The target is the bacterial replication terminator protein.

Target sequence: MRQDLFTHVVNNLRYGAAQADLSEALNDCVNRSRETGKQSTLTLTIKIKPNGSTGQYHLSEEVKTKLPNLDKGETIMFGTPEGNLQREDPAQSDLDLQAVPDDRPTDFQKVENN

Starting minibinder: DEPEKRSKAFLAAFDAAAEAASERPPNATKVKAKLIVDSDGGMALLMRLLSDDDDDDDDFDDDFDDDDDDGNIYVFAFNFTGSELKRIRLQ

Backbone model:
Amino acid sequence: MRQDLFTHVVNNLRYGAAQADLSEALNDCVNRSRETGKQSTLTLTIKIKPNGSTGQYHLSEEVKTKLPNLDKGETIMFGTPEGNLQREDPAQSDLDLQAVPDDRPTDFQKVENN
Amino acid sequence: DEPEKRSKAFLAAFDAAAEAASERPPNATKVKAKLIVDSDGGMALLMRLLSDDDDDDDDFDDDFDDDDDDGNIYVFAFNFTGSELKRIRLQ
């Protein structure tokens, strides 16, 4: 049996806290994938740095997840030539500047002659 | 559907994958393991051993894309039973 099994190393990182972080991250990945029908990704990085010439090594870990978003619907916006996004059509912005007279409803009440 | 059962299955498959990777230990300073989880409980573990002295917070999801880096890459595929393990060395 190998003494350096990777899971033994992971279990000892931060006195077991890394294993707890992995368990939570995995649960998040599984739950999100089940909810969305999309893949989730869990990334574990272990950095191994020598500590001088003593044969000792410093180990650190990072746990990251990539969770697919839930379906939230779509928002429609318009792009401007400057590369900005806005909710109003830029062509309608000119109309809004001129069409904000408060008396438009009054025009609809008038009887028009052909 | 038990979260703790999934964690135990992952650790067991991770142990088998790490044992296979350890039989060819490069002088690696960084080990990255990417687990892909499907909606039906399928899992694929990708393991990369890197010689990199960068210690900042990098974006790690690029490591297993169509990159052409020189690190040894081991790919292990399994389900919750851990019954299927597939190793592919990428260059």

Every structure and every effect on binding described here is computed, not measured.

What happens when the binder receives P3D, P25A, A28V and K86L?

Result: The set is predicted to be harmful. Neither design has a reliable placement on the target, so contacts cannot say why. The starting design remains the reference, the best so far, on which each mutant is built and against which it is judged.

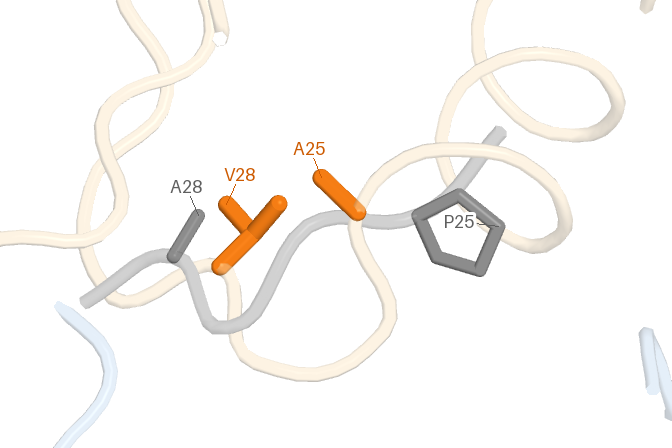
Binder mutations A28V and P25A, with old side chains gray and new ones orange; target residues, blue in close-ups, are too distant to appear here. Only one of the repeated predictions is pictured each time, with dashes for its possible hydrogen bonds; the text follows the consensus of the predictions, so the two can differ.

How does the pair F14M and V37I fare?

Result: It is expected to enhance affinity greatly, and the binder now takes a defined position. M14, on its first helix, rests against target F6 and L44. I37, on its first strand, nestles among target L26, C29, V30 and S40, while its backbone hydrogen-bonds to S33 and S40. Flexible methionine and the slightly larger isoleucine plausibly fit these mostly nonpolar patches better, though neither can be credited alone. This mutant becomes the reference.

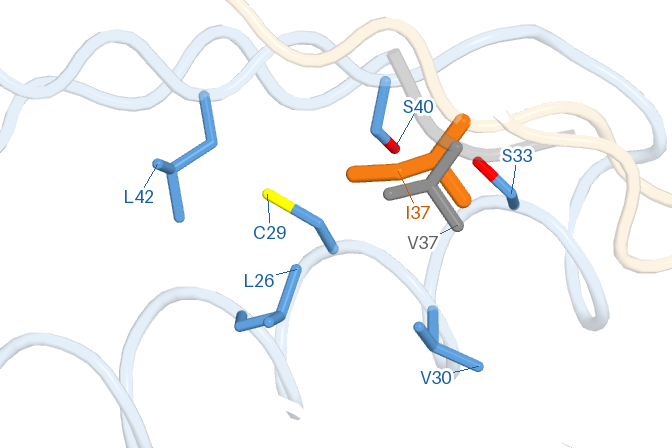
V37I with target L26, C29, V30, S33, S40 and L42.

What follows from adding F10T, D15V, R24F and V31K?

Result: A large loss of affinity is expected, with no dependable binding position. In the reference, binder F10 contacts target L22, L42 and L44, while binder R24 and V31 meet target M1 and F6, respectively. Binder D15 hydrogen-bonds to the backbone of target L5, F6 and T7 and to the T7 side chain. Valine cannot supply those bonds, and threonine offers far less nonpolar surface than phenylalanine, so several losses may combine.

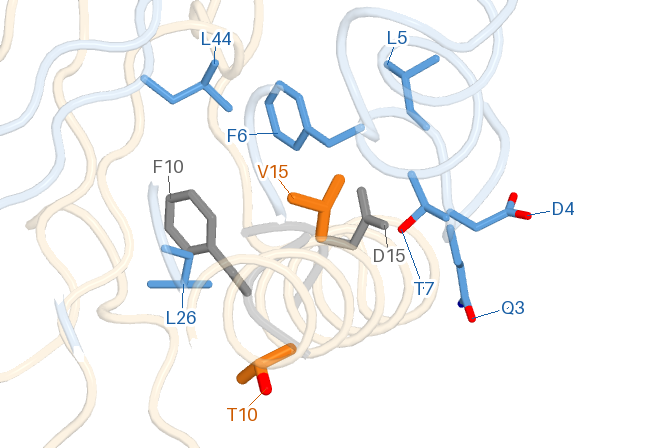
D15V and F10T, overlaid on the reference pose, with target Q3, D4, L5, F6, T7, L26 and L44.

What about F10M with P25F?

Result: This pair is expected to reduce affinity. M10 touches target L22 and L26 but gives up L42 and L44, suggesting that the aromatic ring better bridges the target's helix and strand. In this mutant, F25 loses proline's contacts with target L5 and F6, and binder S7 loses its hydrogen bond to target Q19.

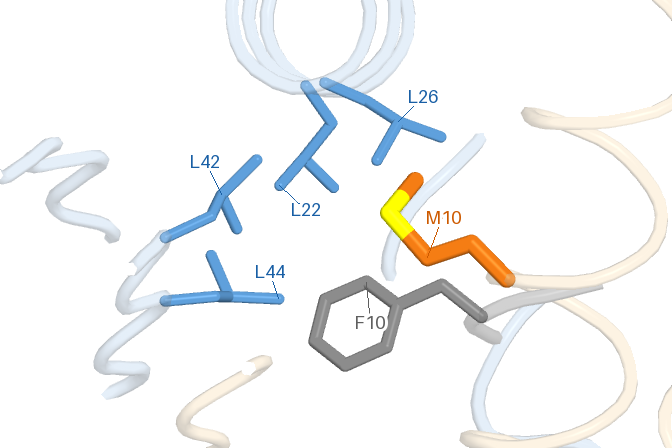
F10M beside target L22, L26, L42 and L44.

What do S7T and R24A do?

Result: They are predicted to be harmless, but bring no gain and are not kept. Threonine retains a hydroxyl and the hydrogen bond to target S23. The bond to target Q19 and binder R24's contact with target M1 both disappear, apparently at little cost.

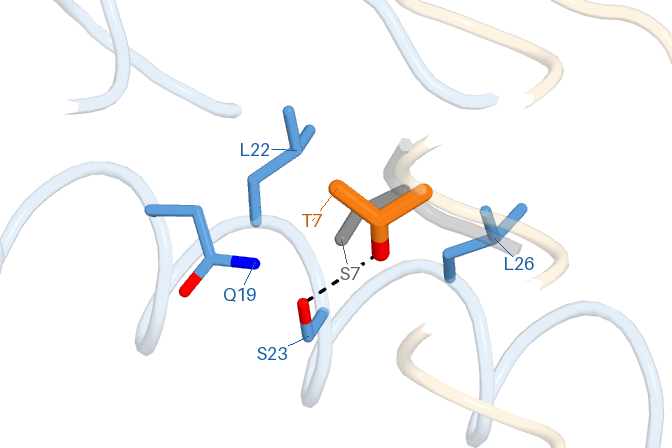
S7T with target Q19, L22, S23 and L26.

What if F10M and P25F come with K30L and L35W?

Result: The combination is predicted to be harmful. L30 keeps lysine's contacts with target T45 and K47, and W35 adds side-chain contact with target L42. Yet M10 again misses target L42 and L44, and F25 again finds no stable partner, which may outweigh the additions.

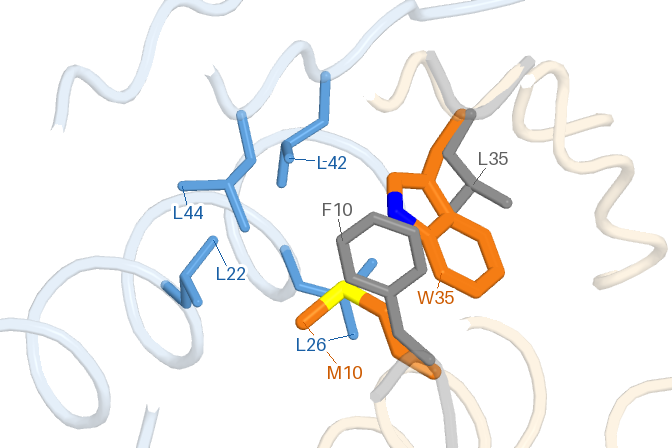
F10M and L35W near target L22, L26, L42 and L44.

How does the binder respond to M14A, E19M, K32R and L35N?

Result: These are expected to reduce affinity sharply, leaving its placement uncertain. Alanine is probably too short to replace M14 against target F6 and L44, and methionine cannot reproduce binder E19's hydrogen bond to target Q3. The strand mutations, facing target T43 and L42, may also contribute.

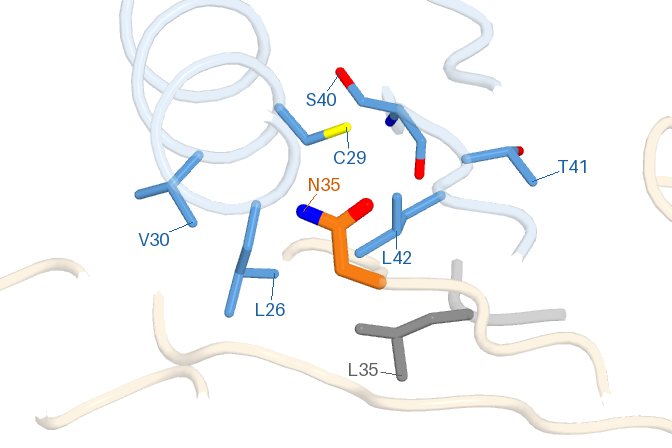
L35N with target L26, C29, V30, S40, T41 and L42.

Where do P3R, A16K, K30E and Q91N lead?

Result: Predicted affinity is about unchanged, and the reference stays. R3 gains a salt bridge to target E24, while E30 keeps contact with target T45 but not K47. Binder positions 16 and 91 make no lasting contact. A new salt bridge need not improve a design overall.

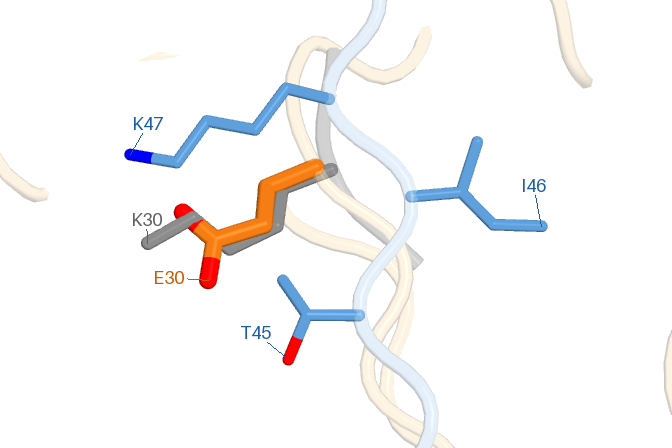
K30E alongside target T45, I46 and K47.

And P3Y together with T81H?

Result: The pair is predicted to be very harmful, and no trustworthy complex emerges. Binder P3 only grazes target S23 and N27, and binder T81 has no stable partner, so the contacts do not explain this outcome.

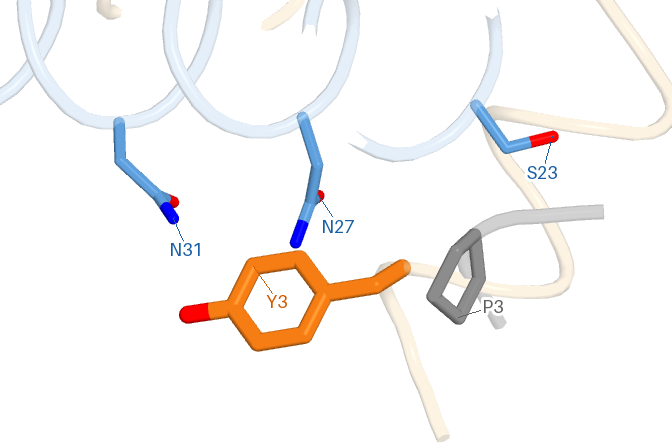
P3Y, overlaid on the reference pose, with target S23, N27 and N31.

What comes of S7L, V31L, I37M and D38N?

Result: Expected affinity falls steeply, and the binder has no settled position. Leucine removes the hydroxyl through which binder S7 bonds to target Q19 and S23. Unbranched methionine may also fit less snugly than I37 against target C29 and V30, but the effects cannot be separated.

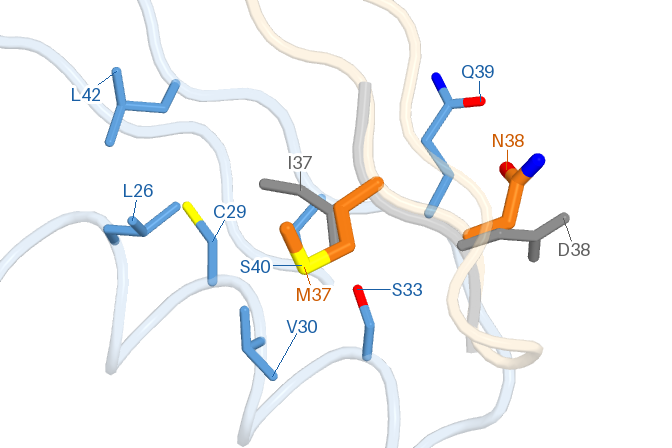
I37M and D38N with target L26, C29, V30, S33, Q39, S40 and L42.

How do A12Y, T29W, L35W and D38Q perform?

Result: They are predicted to be strongly harmful, with no clear docking arrangement. In the reference, binder T29 and L35 pair through their backbones with target I48 and L42. Added bulk might disturb this pairing, although W35 preserves its bond in an earlier mutant.

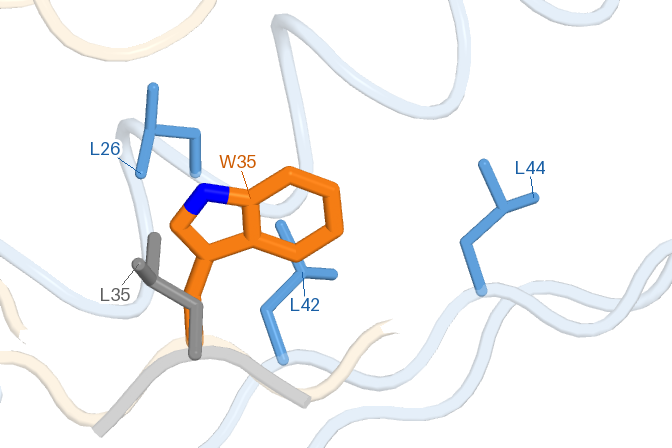
L35W near target L26, L42 and L44.

What is the effect of R6Y, F10M, T29V and I73L?

Result: The set is expected to reduce affinity greatly, and the complex becomes uncertain. Binder R6 ordinarily lies against target L26 and V30 and hydrogen-bonds to N27. F10M is a suspect, given its earlier loss of target strand contacts, but it is not tested alone.

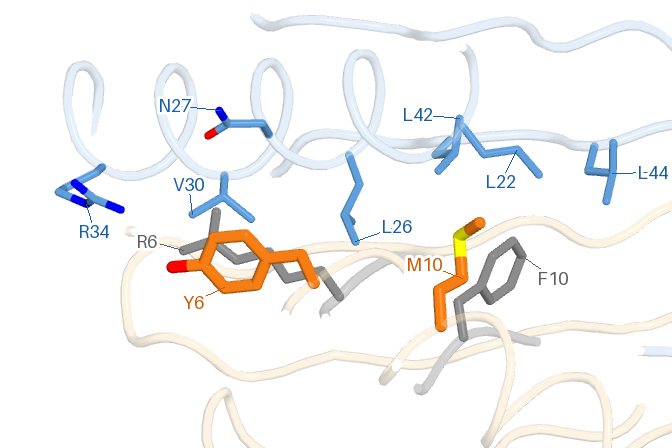
R6Y and F10M with target L22, L26, N27, V30, R34, L42 and L44.

What if the mutations are P25Y, P26A, T29V and F80A?

Result: This mutant is predicted to be very harmful, though it still docks. Y25 touches target F6 but not L5, and A26 loses target M1, while V29 keeps the backbone bond to target I48. Binder R6 and S7 also lose hydrogen bonds to target N27 and Q19, so the whole helix may sit less well.

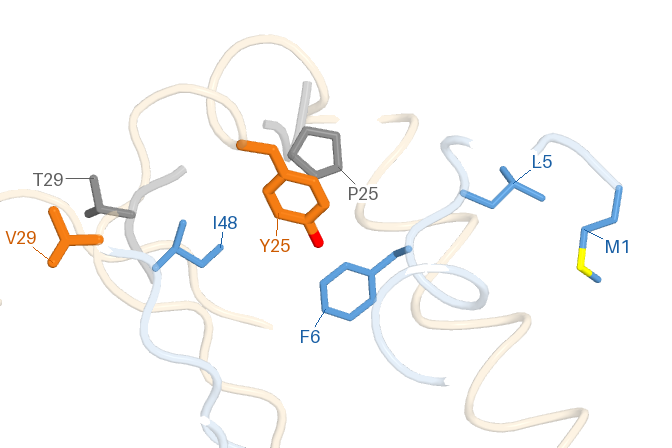
P25Y and T29V with target M1, L5, F6 and I48.

How do F10Y, V31I, A33Q and I37E compare with the reference?

Result: They are expected to reduce affinity severely, leaving no credible placement. I37E brings a charge to the nonpolar patch at target C29 and V30, and F10Y brings a hydroxyl among target leucines. Burying such groups without partners is costly, a likely part of the explanation.

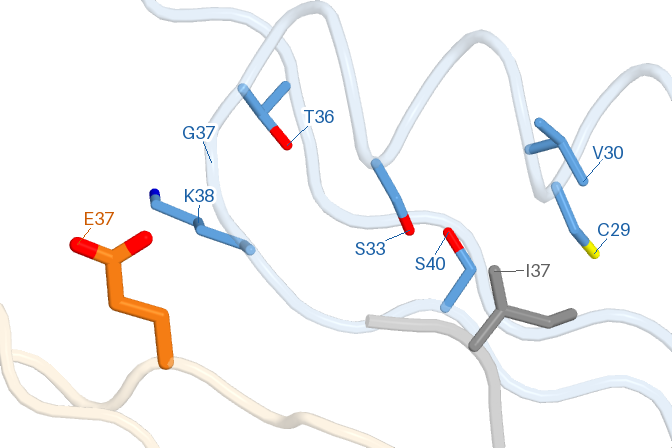
I37E, overlaid on the reference pose, with target C29, V30, S33, T36, G37, K38 and S40.

What happens with R6T, S7F, D38T and S39L?

Result: The prediction is strongly harmful, with the binding position unresolved. Threonine may not reach target L26 and V30 as binder R6 does, and phenylalanine puts a bulky ring where small, polar S7 meets target Q19 and S23.

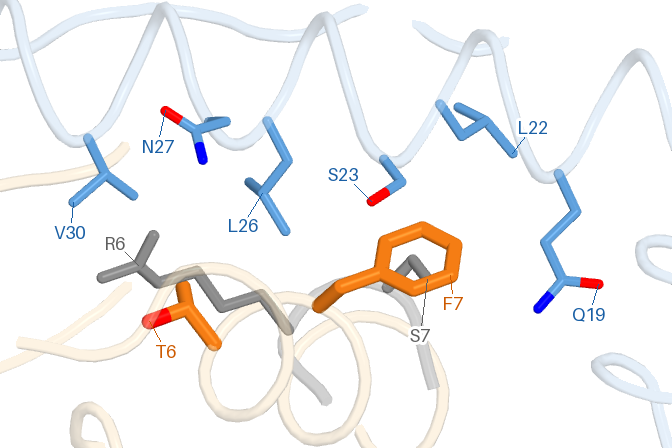
S7F and R6T with target Q19, L22, S23, L26, N27 and V30.

What of L11W and K34V?

Result: Together they are expected to reduce affinity greatly, and no reliable complex forms. Binder L11 fits among target T7, V10 and L22, where tryptophan may be too large. Replacing binder K34, which lies against target T41, could matter too.

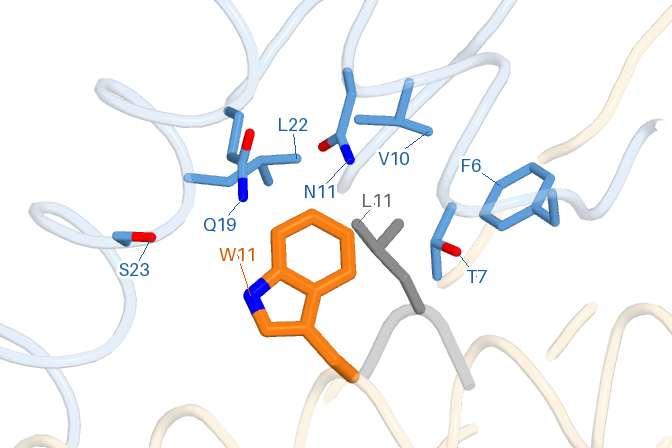
L11W among target F6, T7, V10, N11, Q19, L22 and S23.

How does A12N with M14Y turn out?

Result: It is predicted to be very harmful, again without a defined placement. Binder A12 only brushes target T7, whereas M14 sits against target F6 and L44. The starting design also has an aromatic residue at 14 and an uncertain placement, hinting that a rigid ring fits poorly there.

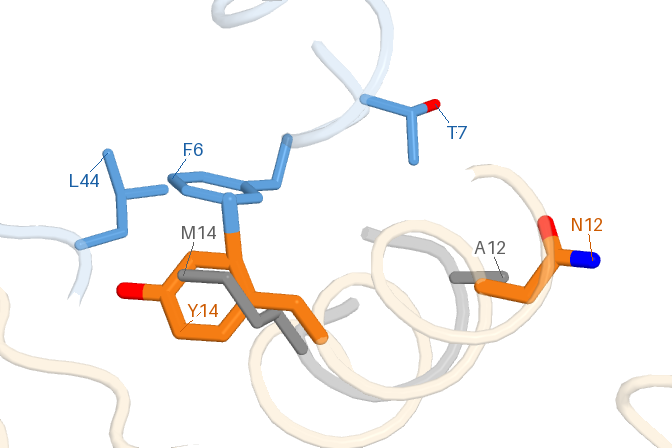
M14Y and A12N with target F6, T7 and L44.

What do R6Y, P25F, S39P and D62E do together?

Result: They are expected to enhance affinity, and this mutant becomes the reference. Y6 lies against target L26 and V30, a nonpolar surface suited to a ring, without arginine's bond to N27. F25 meets target M1 and F6 instead of L5 and F6, and P39 reaches target K38 as well as G37. E62 makes no lasting contact. Binder F10 gains target L26 as I37 loses it, and binder L11 gains target F6. Broader packing may explain the gain, but R6Y and P25F also occur in poorer mutants, so context appears to matter.

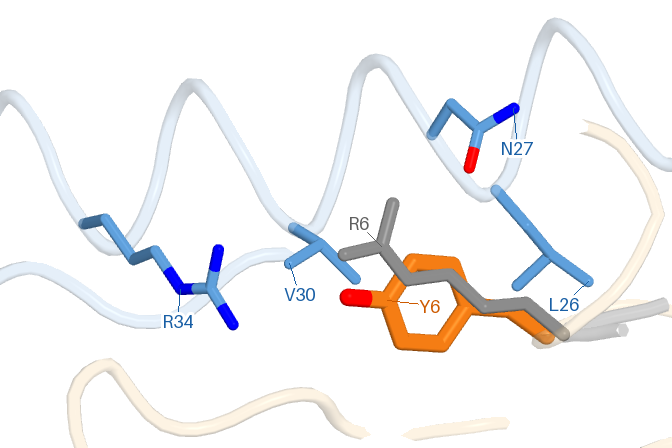
R6Y with target L26, N27, V30 and R34.

What changes with K30E and L49F?

Result: The pair is predicted to be harmless but no better, and is not kept. E30 touches target K47 as well as T45, and F49 newly reaches target F6. These extra contacts bring no evident benefit.

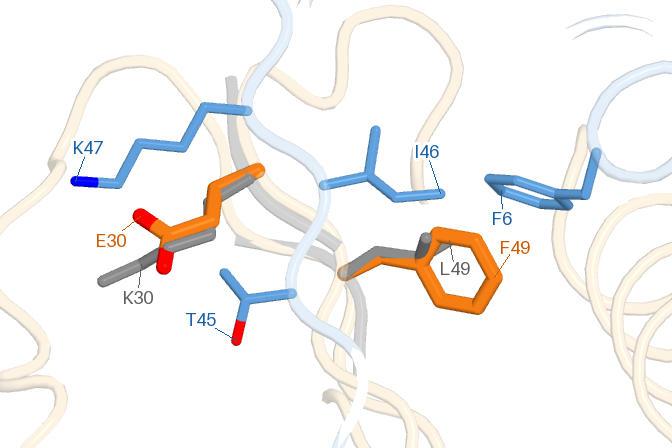
K30E and L49F with target F6, T45, I46 and K47.

The best design overall carries R6Y, F14M, P25F, V37I, S39P and D62E. Its predicted affinity is far above that of the start, with moderate confidence in the modelled interface.

Its sequence: DEPEKYSKAFLAAMDAAAEAASERFPNATKVKAKLIIDPDGGMALLMRLLSDDDDDDDDFDEDFDDDDDDGNIYVFAFNFTGSELKRIRLQ

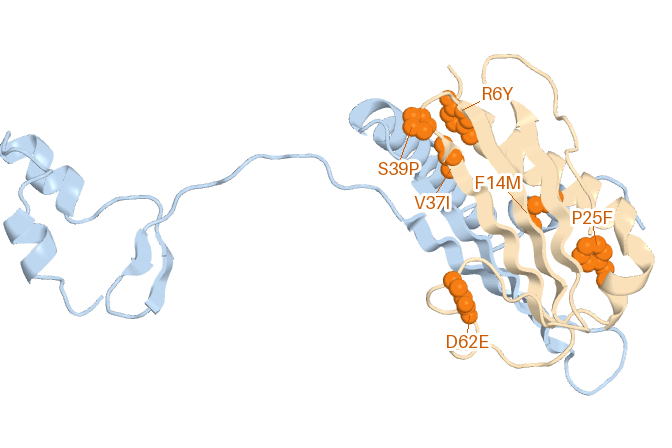
The whole final complex, with the target pale blue, the binder pale orange and side chains that differ from the start as orange spheres.

What, then, does this target want? The predictions favor a binder strand whose backbone at 29, 31, 33, 35 and 37 pairs with target I48, I46, L44, L42 and S40, with branched, nonpolar I37 against target C29 and V30. Beside it, they favor a helix presenting aromatic F10, medium-sized L11 and flexible M14 to the hydrophobic surface around target F6, L22, L26 and L44. Polar anchors flank this core: a small hydroxyl residue at binder 7 for target S23, and binder D15 for the target backbone from L5 to T7. Binder Y6, F25 and P39 are favored as part of a combination.

The predictions argue against bulk at binder 7 and 11, methionine or polar groups at 10, alanine or rings at 14, a nonpolar residue at 15 and charge at 37, although each of these cautions comes from mutations made in groups.